The target is a carrier domain-containing protein from Streptomyces.

Target sequence: MCEADYREPDGGFAATVAAVVADVLGIDRVGLDDSFYDFGGTSLQAISLCVRLEKATGRAIEPVDVLEYDVLADLITLLSDGSEGSRG

Starting nanobody, numbered sequentially rather than by an antibody scheme: QLQLVESGGGLVQPGGSLRLSCEASGFTSDDDITGWYRQAPGKQRELVAYILGTGRTGYADSVKGRFTISRDNAKNTVYLQMNSLRPEDTAIYYCAKAYIYNVGPDNIYWGKGTPVTVSS

In silico complex, binder last:
């Protein structure tokens, strides 16, 4: 269960994203510096995460984006209003 | 318990086609995911294509334009149509299924695999 030092999400949006990620992975929590892959994330879980995050945030996301932005802080940034154009 | 039965694998020449089938025993819903994976000797198992209960699909870059995933809800079956096959497509192909809301490793259902060999 123990990975990098835990850094708690610092907002409602970030906490929402973190909760979905933790639930998909079947773990109690995920910190901002944690990687989806370091907790054993699979491609099927990435697909589930993509669908569930889209429902929770209203932002379109592809499984390839989850696989590429696997650190939670990076994923939150991708999904936030300020990062909508960063897909390119 | 959900059971998955793959079929349609075999030996085919380069440039040929095969259609794989993954028949599920059990209920399906808009909240499910079905994926086709493959694993070549000495390589990691990789996702090839997926289809959601809603019909949304996606593909690995290595197979885009050559492979098509589809489903027949009446038969509870997901298909992988593989065209323009190449030797590097040689692998054991696995079907996997889960509900979106329950994708922990112990809650993913895997088929036993169907071997595909692309060789002259």
């Amino acid at each position: 269960m123990c990975e990098a030092d835990y850094r708690e999400p610092d907002g409602g949006f970030a906490a929402t994203v973190a909760a979905v990620v933790a639930d998909v992975l079947g773990i109690d929590r995920v910190g901002l510096d944690d990687s989806f892959y370091d907790f054993g994330g699979t491609s099927l879980q990435a697909i589930s995460l993509c669908v569930r995050l889209e429902k929770a945030t209203g932002r379109a996301i592809e499984p390839v984006d989850v696989l590429e932005y696997d650190v939670l802080a990076d994923l939150i940034t991708l999904l936030s209003d300020g990062s909508e154009g960063s897909r390119g | 318990q959900l059971q998955l039965v793959e079929s349609g694998g075999g030996l085919v020449q380069p440039g040929g086609s095969l259609r794989l089938s993954c028949e599920a025993s059990g209920f399906t819903s808009d909240d499910d995911i079905t994926g086709w994976y493959r694993q070549a000797p000495g390589k990691q198992r990789e996702l090839v294509a997926y289809i959601l209960g809603t019909g949304r699909t996606g593909y690995a870059d290595s197979v885009k334009g050559r492979f098509t995933i589809s489903r027949d809800n009446a038969k509870n079956t997901v298909y992988l149509q593989m065209n323009s096959l190449r030797p590097e497509d040689t692998a054991i192909y696995y079907c996997a299924k889960a509900y979106i809301y329950n994708v922990g490793p112990d809650n993913i259902y895997w088929g036993k695999g169907t071997p595909v060999t692309v060789s002259s």

All complexes here are computer models, and the binding outcomes drawn from them are predictions, not measurements.

## Mutant 1

Two edits in the binder's CDR2 loop, p.Tyr50Ile and p.Arg56Ile, together lower predicted affinity. In the starting design, Tyr50 rests against target Ile47 and Pro63, while Arg56 forms salt bridges with target Glu54 and Glu62 and a hydrogen bond to the backbone of target Ile61. Isoleucine offers neither a ring nor a charge, and the mutant cannot be placed reliably on the target. The starting design remains the incumbent, the best design so far, on which the next mutant is built.

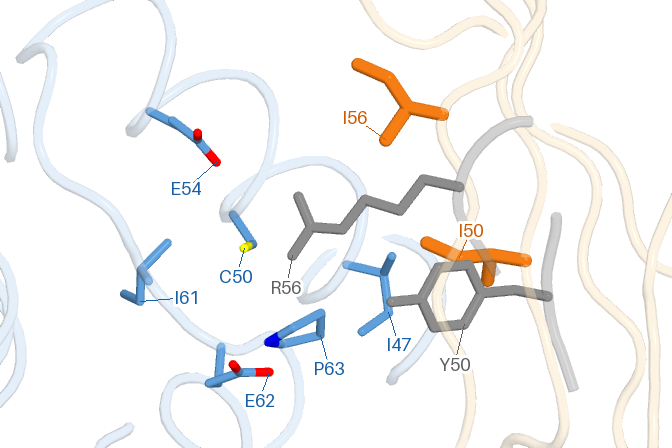
The edits p.Tyr50Ile and p.Arg56Ile near target Ile47, Glu54, Glu62 and Pro63, with old side chains gray, new ones orange and target residues blue. These views use one predicted model apiece and draw its polar contacts as dashes; the text goes by what most predictions agree on, which may be fewer bonds.

## Mutant 2

The CDR3 pair p.Ala98Phe and p.Val103Gln is computed to be unfavorable. Binder Ala98 only grazes target Leu44, whereas Val103 sits against target Val24, Gln45 and Ser48 and hydrogen-bonds to that glutamine through its backbone. Both replacements are larger and might crowd the interface, but no dependable binding geometry emerges to confirm this. Neither is kept.

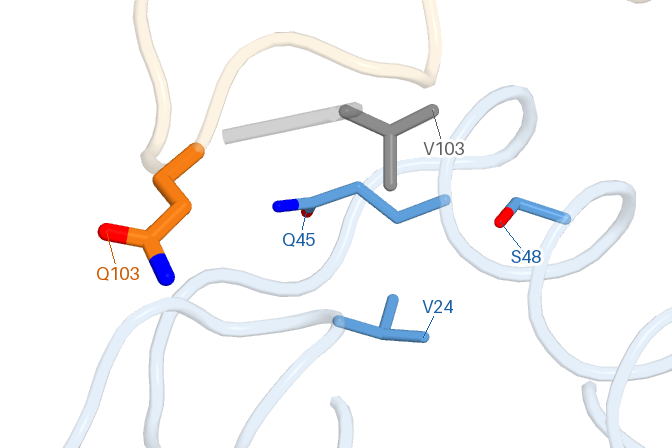
The p.Val103Gln edit, overlaid on the incumbent's pose, with target Val24, Gln45 and Ser48.

## Mutant 3

With p.Arg56Ser in CDR2 and p.Tyr99Asp in CDR3, predicted binding is essentially unchanged, and the incumbent stays. Serine gives up the arginine's salt bridges and hydrogen bond, and binder Tyr37 loses its hydrogen bond to target Ser43. Binder position 99 has no lasting contact in either form. The salt bridges therefore seem to contribute little on balance, perhaps because their charges are served about as well by water.

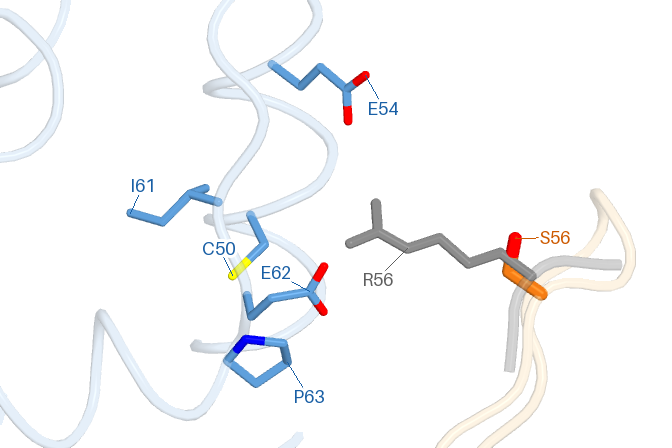
The p.Arg56Ser edit beside target Glu54, Ile61 and Glu62.

## Mutant 4

Combining p.Tyr50Leu with p.Arg56Ser in CDR2 makes the nanobody less likely to bind, by the model. It finds no convincing pose and is set aside. Because Ser56 is tolerated in mutant 3, suspicion falls on Leu50, although that edit is not tested alone. A branched side chain may cover target Ile47 and Pro63 less well than a flat ring, a common partner for proline.

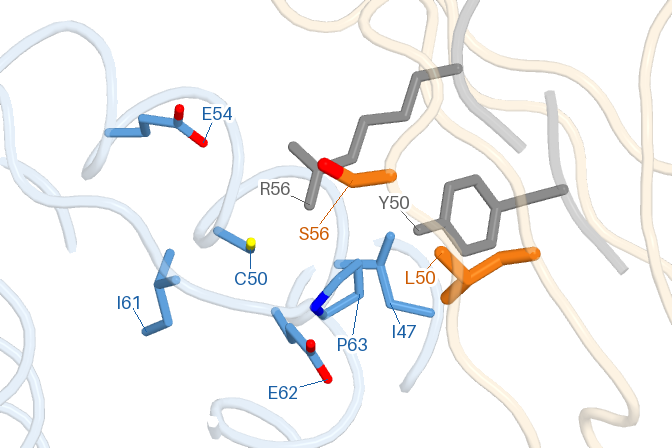
The p.Tyr50Leu and p.Arg56Ser edits with target Ile47, Glu54, Glu62 and Pro63.

## Mutant 5

When CDR3 receives p.Val103Ser and p.Ile108Glu, predicted affinity rises, and this mutant becomes the incumbent. Binder Ile108 touches only target Leu44; glutamate preserves that packing and also lies against target Thr42, forming a hydrogen bond with it. Ser103 trades the valine's contacts for hydrogen bonds to the side chain and backbone of target Asp23.

Elsewhere, binder Gly104 gains a backbone hydrogen bond with target Val24 and binder Trp110 meets target Leu44, while binder Ile33 and Leu47 each lose some packing. Polar partners appear to suit this edge of the site, but the comparison cannot separate the two edits.

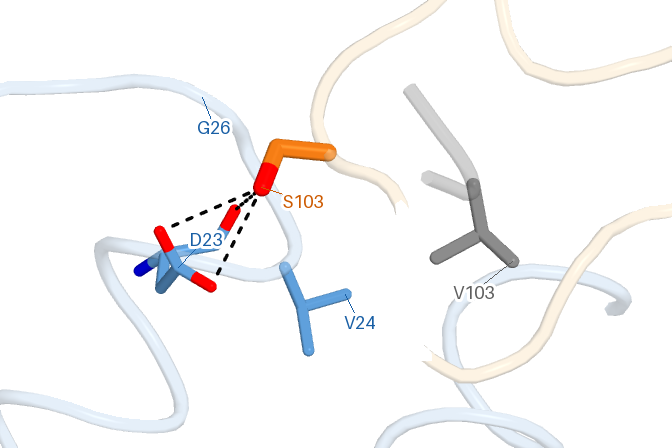
The p.Val103Ser edit near target Asp23, Val24 and Gly26, with the earlier binder overlaid on the mutant's pose.

## Mutant 6

The adjacent CDR3 edits p.Ala98Gly and p.Tyr99Trp improve predicted binding, and both enter the incumbent. The contacts do not explain the gain. Gly98, like the alanine, only brushes target Leu44, and Trp99 just reaches target Ser48. Binder Leu47 gains contact with target Pro63, but binder Tyr37 loses its packing against target Leu44, and Ser103 its hydrogen bonds to target Asp23.

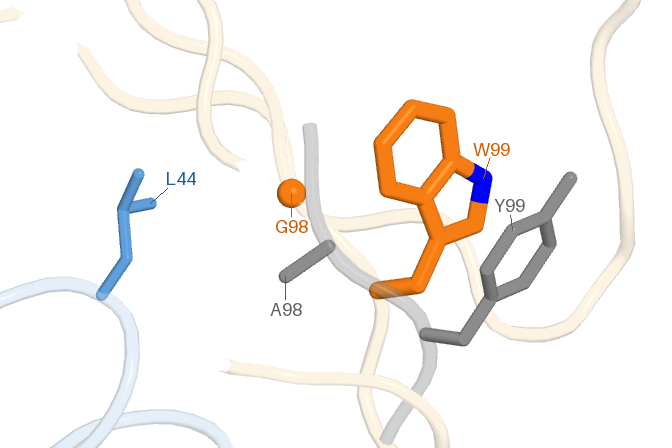
The p.Ala98Gly and p.Tyr99Trp edits near target Leu44.

## Mutant 7

Predicted affinity falls with the single CDR3 edit p.Ile100Gln, which is not retained. The backbone hydrogen bond to target Ser48 and the packing against target Val51 survive, but contact with target Arg52 disappears. The branched hydrocarbon of isoleucine probably fits this helix face, including the nonpolar stem of the arginine, better than a polar amide does.

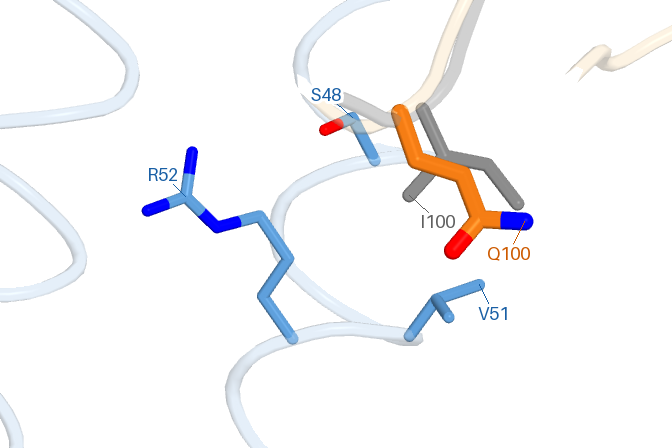
The p.Ile100Gln edit with target Ser48, Val51 and Arg52.

## Mutant 8

The edit p.Glu108Ala in CDR3 is computed to be strongly unfavorable. Alanine still touches target Leu44 but loses both the hydrogen bond and the packing with target Thr42. New hydrogen bonds from binder Ser103 and Gly104 to target Asp23 and Val24 do not compensate. Reaching the threonine appears to matter more, and Glu108 stays.

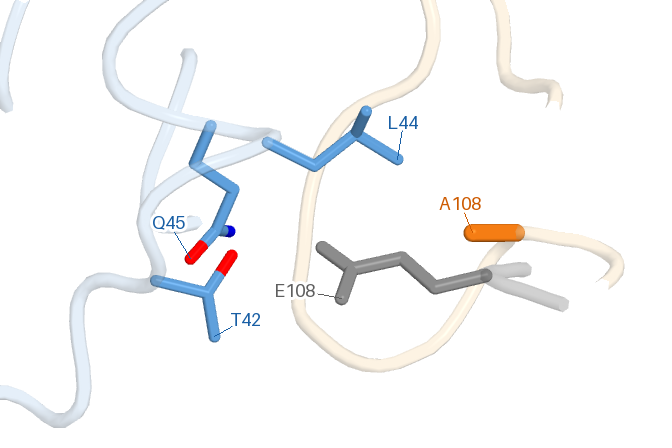
The p.Glu108Ala edit with target Thr42, Leu44 and Gln45.

## Mutant 9

With p.Gly55Asp in CDR2 and p.Tyr101Ser in CDR3, predicted affinity is lower than the incumbent's, and both edits are dropped. Binder position 55 has no persistent contact before or after. Tyr101 lies against target Arg52, as aromatic rings often do with arginine, and serine gives up that contact. This is the likelier cause, though replacing a glycine could also strain CDR2.

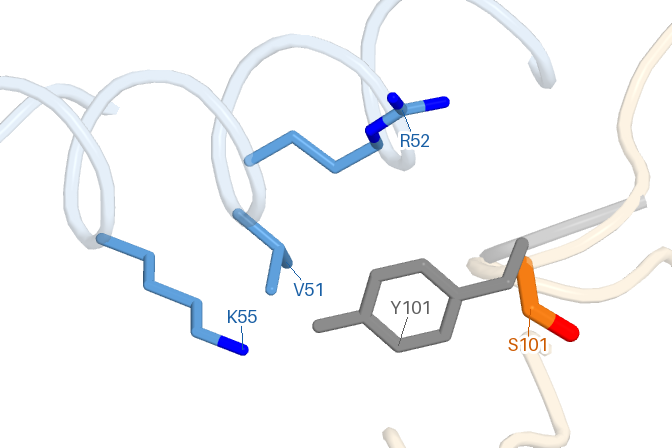
The p.Tyr101Ser edit facing target Val51, Arg52 and Lys55.

## Mutant 10

The CDR3 edits p.Ser103Arg and p.Glu108Thr sharply reduce predicted binding, so the incumbent stands. Ser103 has only glancing contacts, whereas arginine forms a salt bridge with target Asp23 and touches target Gly26. Thr108, however, keeps target Leu44 without engaging target Thr42, and binder Tyr50 loses a hydrogen bond to target Glu62. As in mutant 8, gains around target Asp23 seem unable to replace the glutamate.

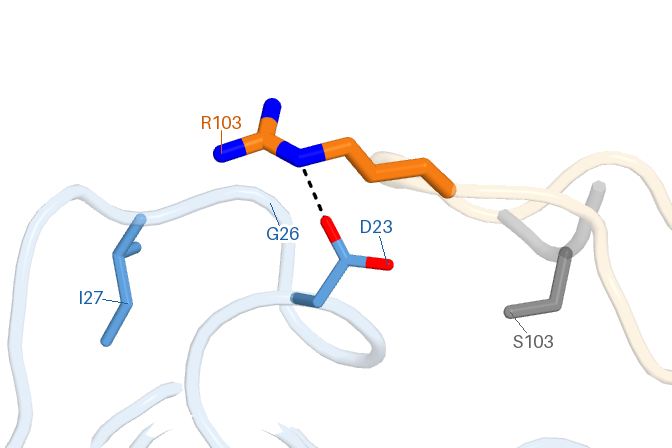
The p.Ser103Arg edit near target Asp23, Gly26 and Ile27, with the earlier binder overlaid on the mutant's pose.

## Mutant 11

After p.Tyr101Trp in CDR3, predicted affinity is about the same. The larger ring maintains contact with target Arg52 and extends to target Lys55, with no evident benefit from the extra reach. Either aromatic residue seems adequate here, and the incumbent keeps its tyrosine.

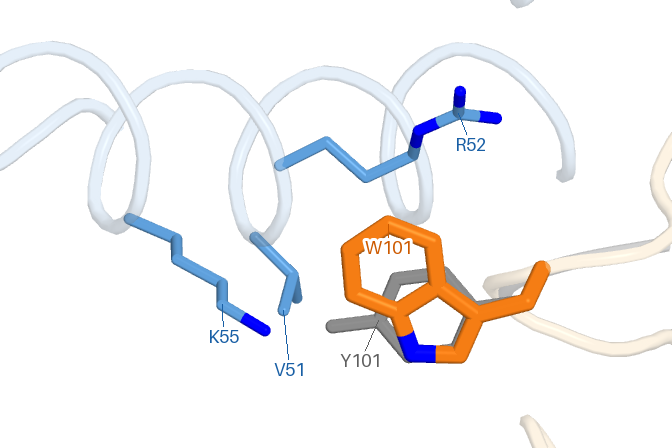
The p.Tyr101Trp edit facing target Val51, Arg52 and Lys55.

## Mutant 12

The edit p.Glu108Ile restores the starting residue at this CDR3 position, and predicted affinity falls steeply. Isoleucine retains contact with target Leu44 but not target Thr42, and binder Leu47 slips off target Pro63. This single reversal suggests that Glu108, which is kept, accounts for much of the gain in mutant 5. A hydrocarbon side chain cannot supply its hydrogen bond.

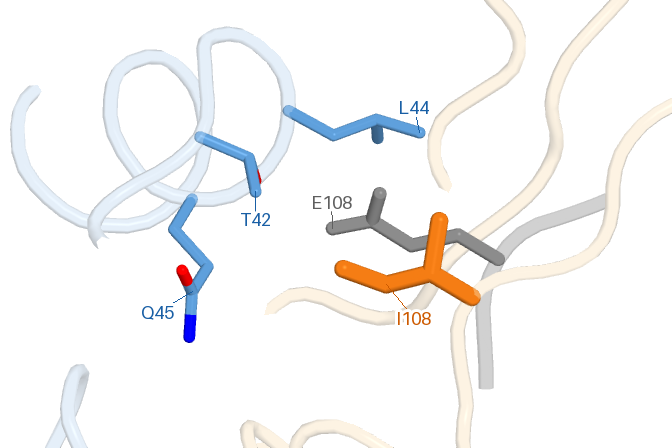
The p.Glu108Ile edit with target Thr42, Leu44 and Gln45.

## Mutant 13

Made alone, the CDR3 edit p.Tyr101Ser is computed to be unfavorable and is discarded. Serine scarcely reaches target Arg52, and binder Leu47 loses target Pro63, although binder Ser103 gains contact with target Gln45. The edit is thus sufficient for a loss like that in mutant 9. Since tryptophan is tolerated, what the position probably needs is a broad ring against the arginine.

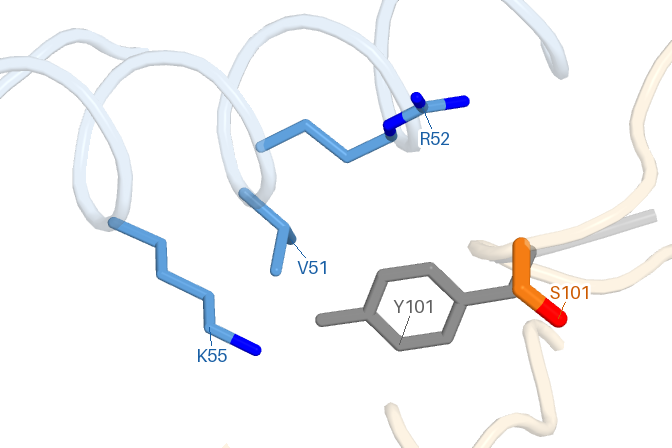
The p.Tyr101Ser edit beside target Val51, Arg52 and Lys55.

## Mutant 14

Carrying p.Tyr101Ile and p.Glu108Arg in CDR3, the nanobody is far less likely to bind, by the model. One edit removes the ring from target Arg52, and the other reverses the charge facing target Thr42. Both plausibly hurt, but the mutant's placement is too uncertain to show new contacts. The incumbent holds.

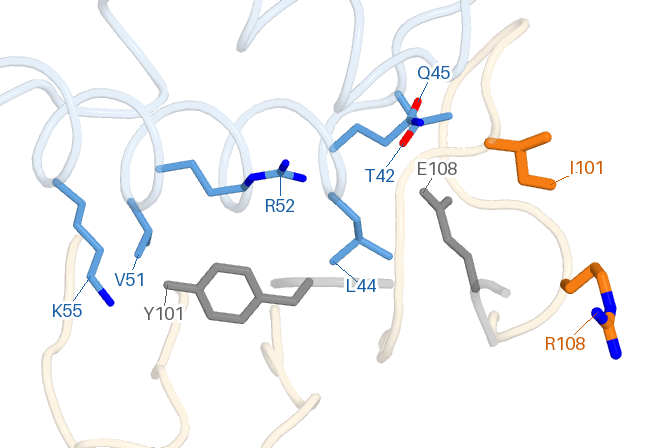
The p.Tyr101Ile and p.Glu108Arg edits, overlaid on the incumbent's pose, with target Thr42, Leu44, Arg52 and Lys55.

## Mutant 15

Pairing p.Leu52His in CDR2 with p.Pro105Val in CDR3 reduces predicted binding, and neither is carried forward. His52 meets target Val51 more fully than the leucine does, while Val105 loses the proline's light touch on target Thr42 and Gln45. Binder Arg56 gains contacts with target Cys50 and Val51, but binder Ile100 loses its hold on target Ser48, Val51 and Arg52. That indirect loss may outweigh the gains, though either edit could cause it.

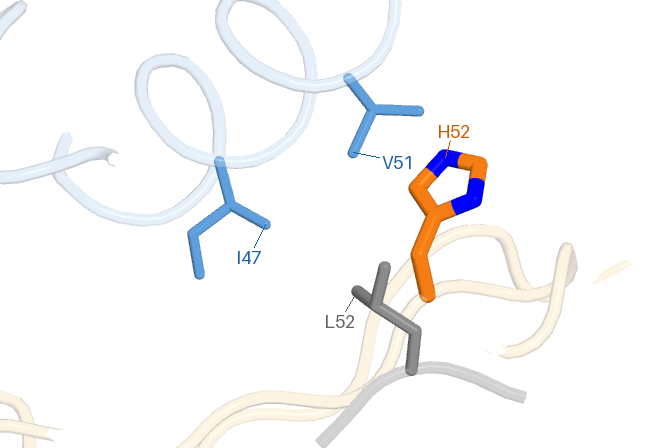
The p.Leu52His edit with target Ile47 and Val51.

## Mutant 16

With p.Tyr50Arg in CDR2 and p.Trp99His in CDR3, predicted affinity is much lower, leaving the incumbent in place. No trustworthy complex results. Arginine puts a flexible, charged chain where the tyrosine ring covers target Ile47 and Pro63, probably a poor match for that nonpolar patch. Trp99 only skims target Ser48, but its replacement may contribute too.

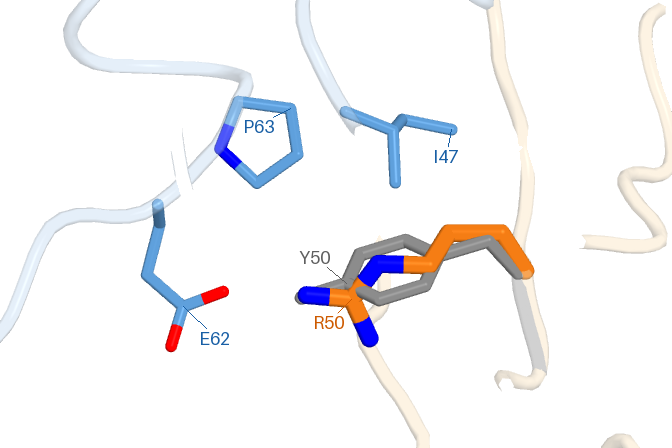
The p.Tyr50Arg edit, overlaid on the incumbent's pose, with target Ile47, Glu62 and Pro63.

## Mutant 17

The CDR3 edits p.Ser103Val and p.Glu108Ile, which undo those of mutant 5, are computed to be strongly unfavorable and are not kept. Val103 lies against target Leu44, Gln45 and Ser48 and recovers its backbone hydrogen bond, while Ile108 touches target Leu44 and Gln45. Yet the bond to target Thr42 is gone, as are the links from binder Leu47 and Tyr50 to target Pro63 and Glu62, respectively. Added nonpolar packing apparently cannot make up for these losses.

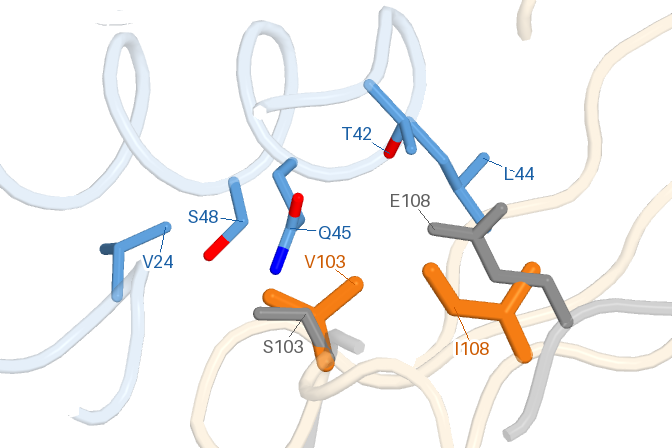
The p.Ser103Val and p.Glu108Ile edits with target Val24, Thr42, Leu44, Gln45 and Ser48.

## Mutant 18

The CDR2 edit p.Tyr50His raises predicted affinity, and the mutant becomes the incumbent. Histidine keeps a flat ring against target Ile47 and Pro63 while giving up the hydrogen bond to target Glu62, which therefore looks dispensable. The smaller ring may fit more comfortably, but no new contact accounts for the gain.

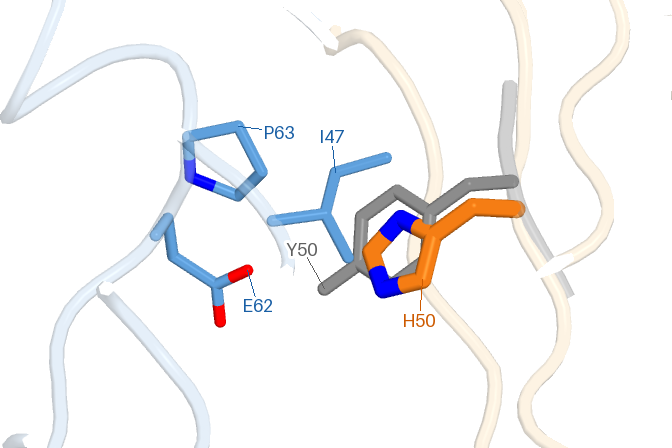
The p.Tyr50His edit with target Ile47, Glu62 and Pro63.

## Mutant 19

When p.His50Tyr in CDR2 accompanies p.Ile100Asn in CDR3, predicted binding is greatly reduced, and the incumbent stays. The mutant has no well-defined pose. Restoring tyrosine surrenders the previous gain, but earlier incumbents dock with that residue, so Asn100 probably adds to the damage. A short polar amide is likely a poor substitute for isoleucine against target Val51 and Arg52, in keeping with mutant 7.

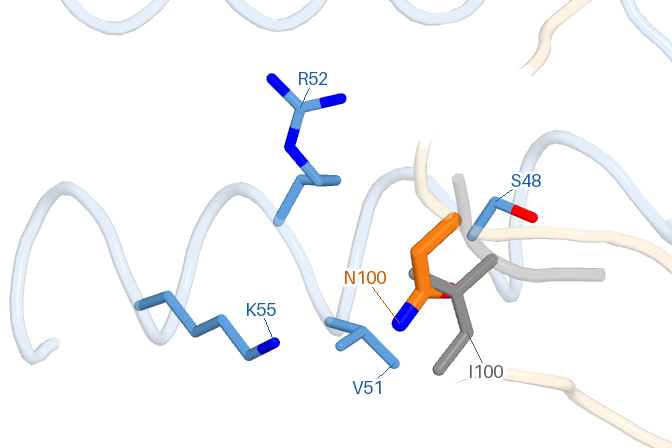
The p.Ile100Asn edit with target Ser48, Val51, Arg52 and Lys55.

## What the predictions favor

The best design is mutant 18, which carries p.Tyr50His, p.Ala98Gly, p.Tyr99Trp, p.Val103Ser and p.Ile108Glu. Its predicted binding is far better than that of the starting nanobody, and its interface is modeled with moderate confidence.

Final sequence: QLQLVESGGGLVQPGGSLRLSCEASGFTSDDDITGWYRQAPGKQRELVAHILGTGRTGYADSVKGRFTISRDNAKNTVYLQMNSLRPEDTAIYYCAKGWIYNSGPDNEYWGKGTPVTVSS

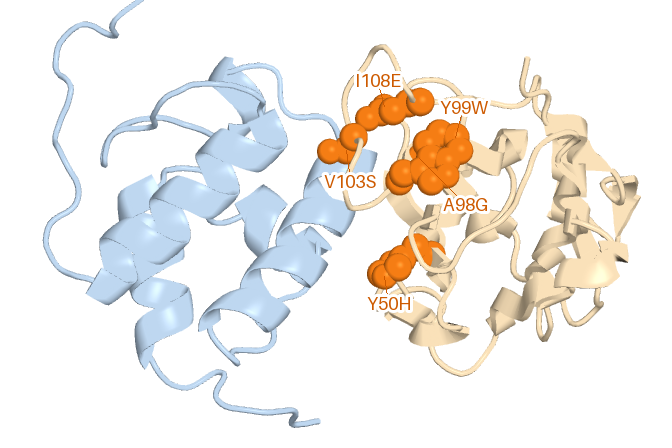
The whole final complex, with the target pale blue, the binder pale orange and side chains that differ from the start as orange spheres.

The clearest predicted preference is for glutamate at binder position 108, where it lies along target Leu44 and hydrogen-bonds to target Thr42. The models also favor nonpolar Ile100 against target Val51 and Arg52, tyrosine or tryptophan at binder position 101 over that arginine, and a flat ring at binder position 50 against target Ile47 and Pro63, with histidine the best of those tried. Binder Gly98 and Trp99 are favored as a pair, for reasons the contacts leave open. Binder Ile33, Tyr37 and Leu47 also line the interface, but their preferences are untested.

The predictions argue against alanine, isoleucine, threonine or arginine at binder position 108, polar amides at 100, and loss of the ring at 50 or 101, though some of this evidence comes only from paired edits. The salt bridges of binder Arg56 appear expendable, and extra bonds to target Asp23 do not offset losing the glutamate at target Thr42.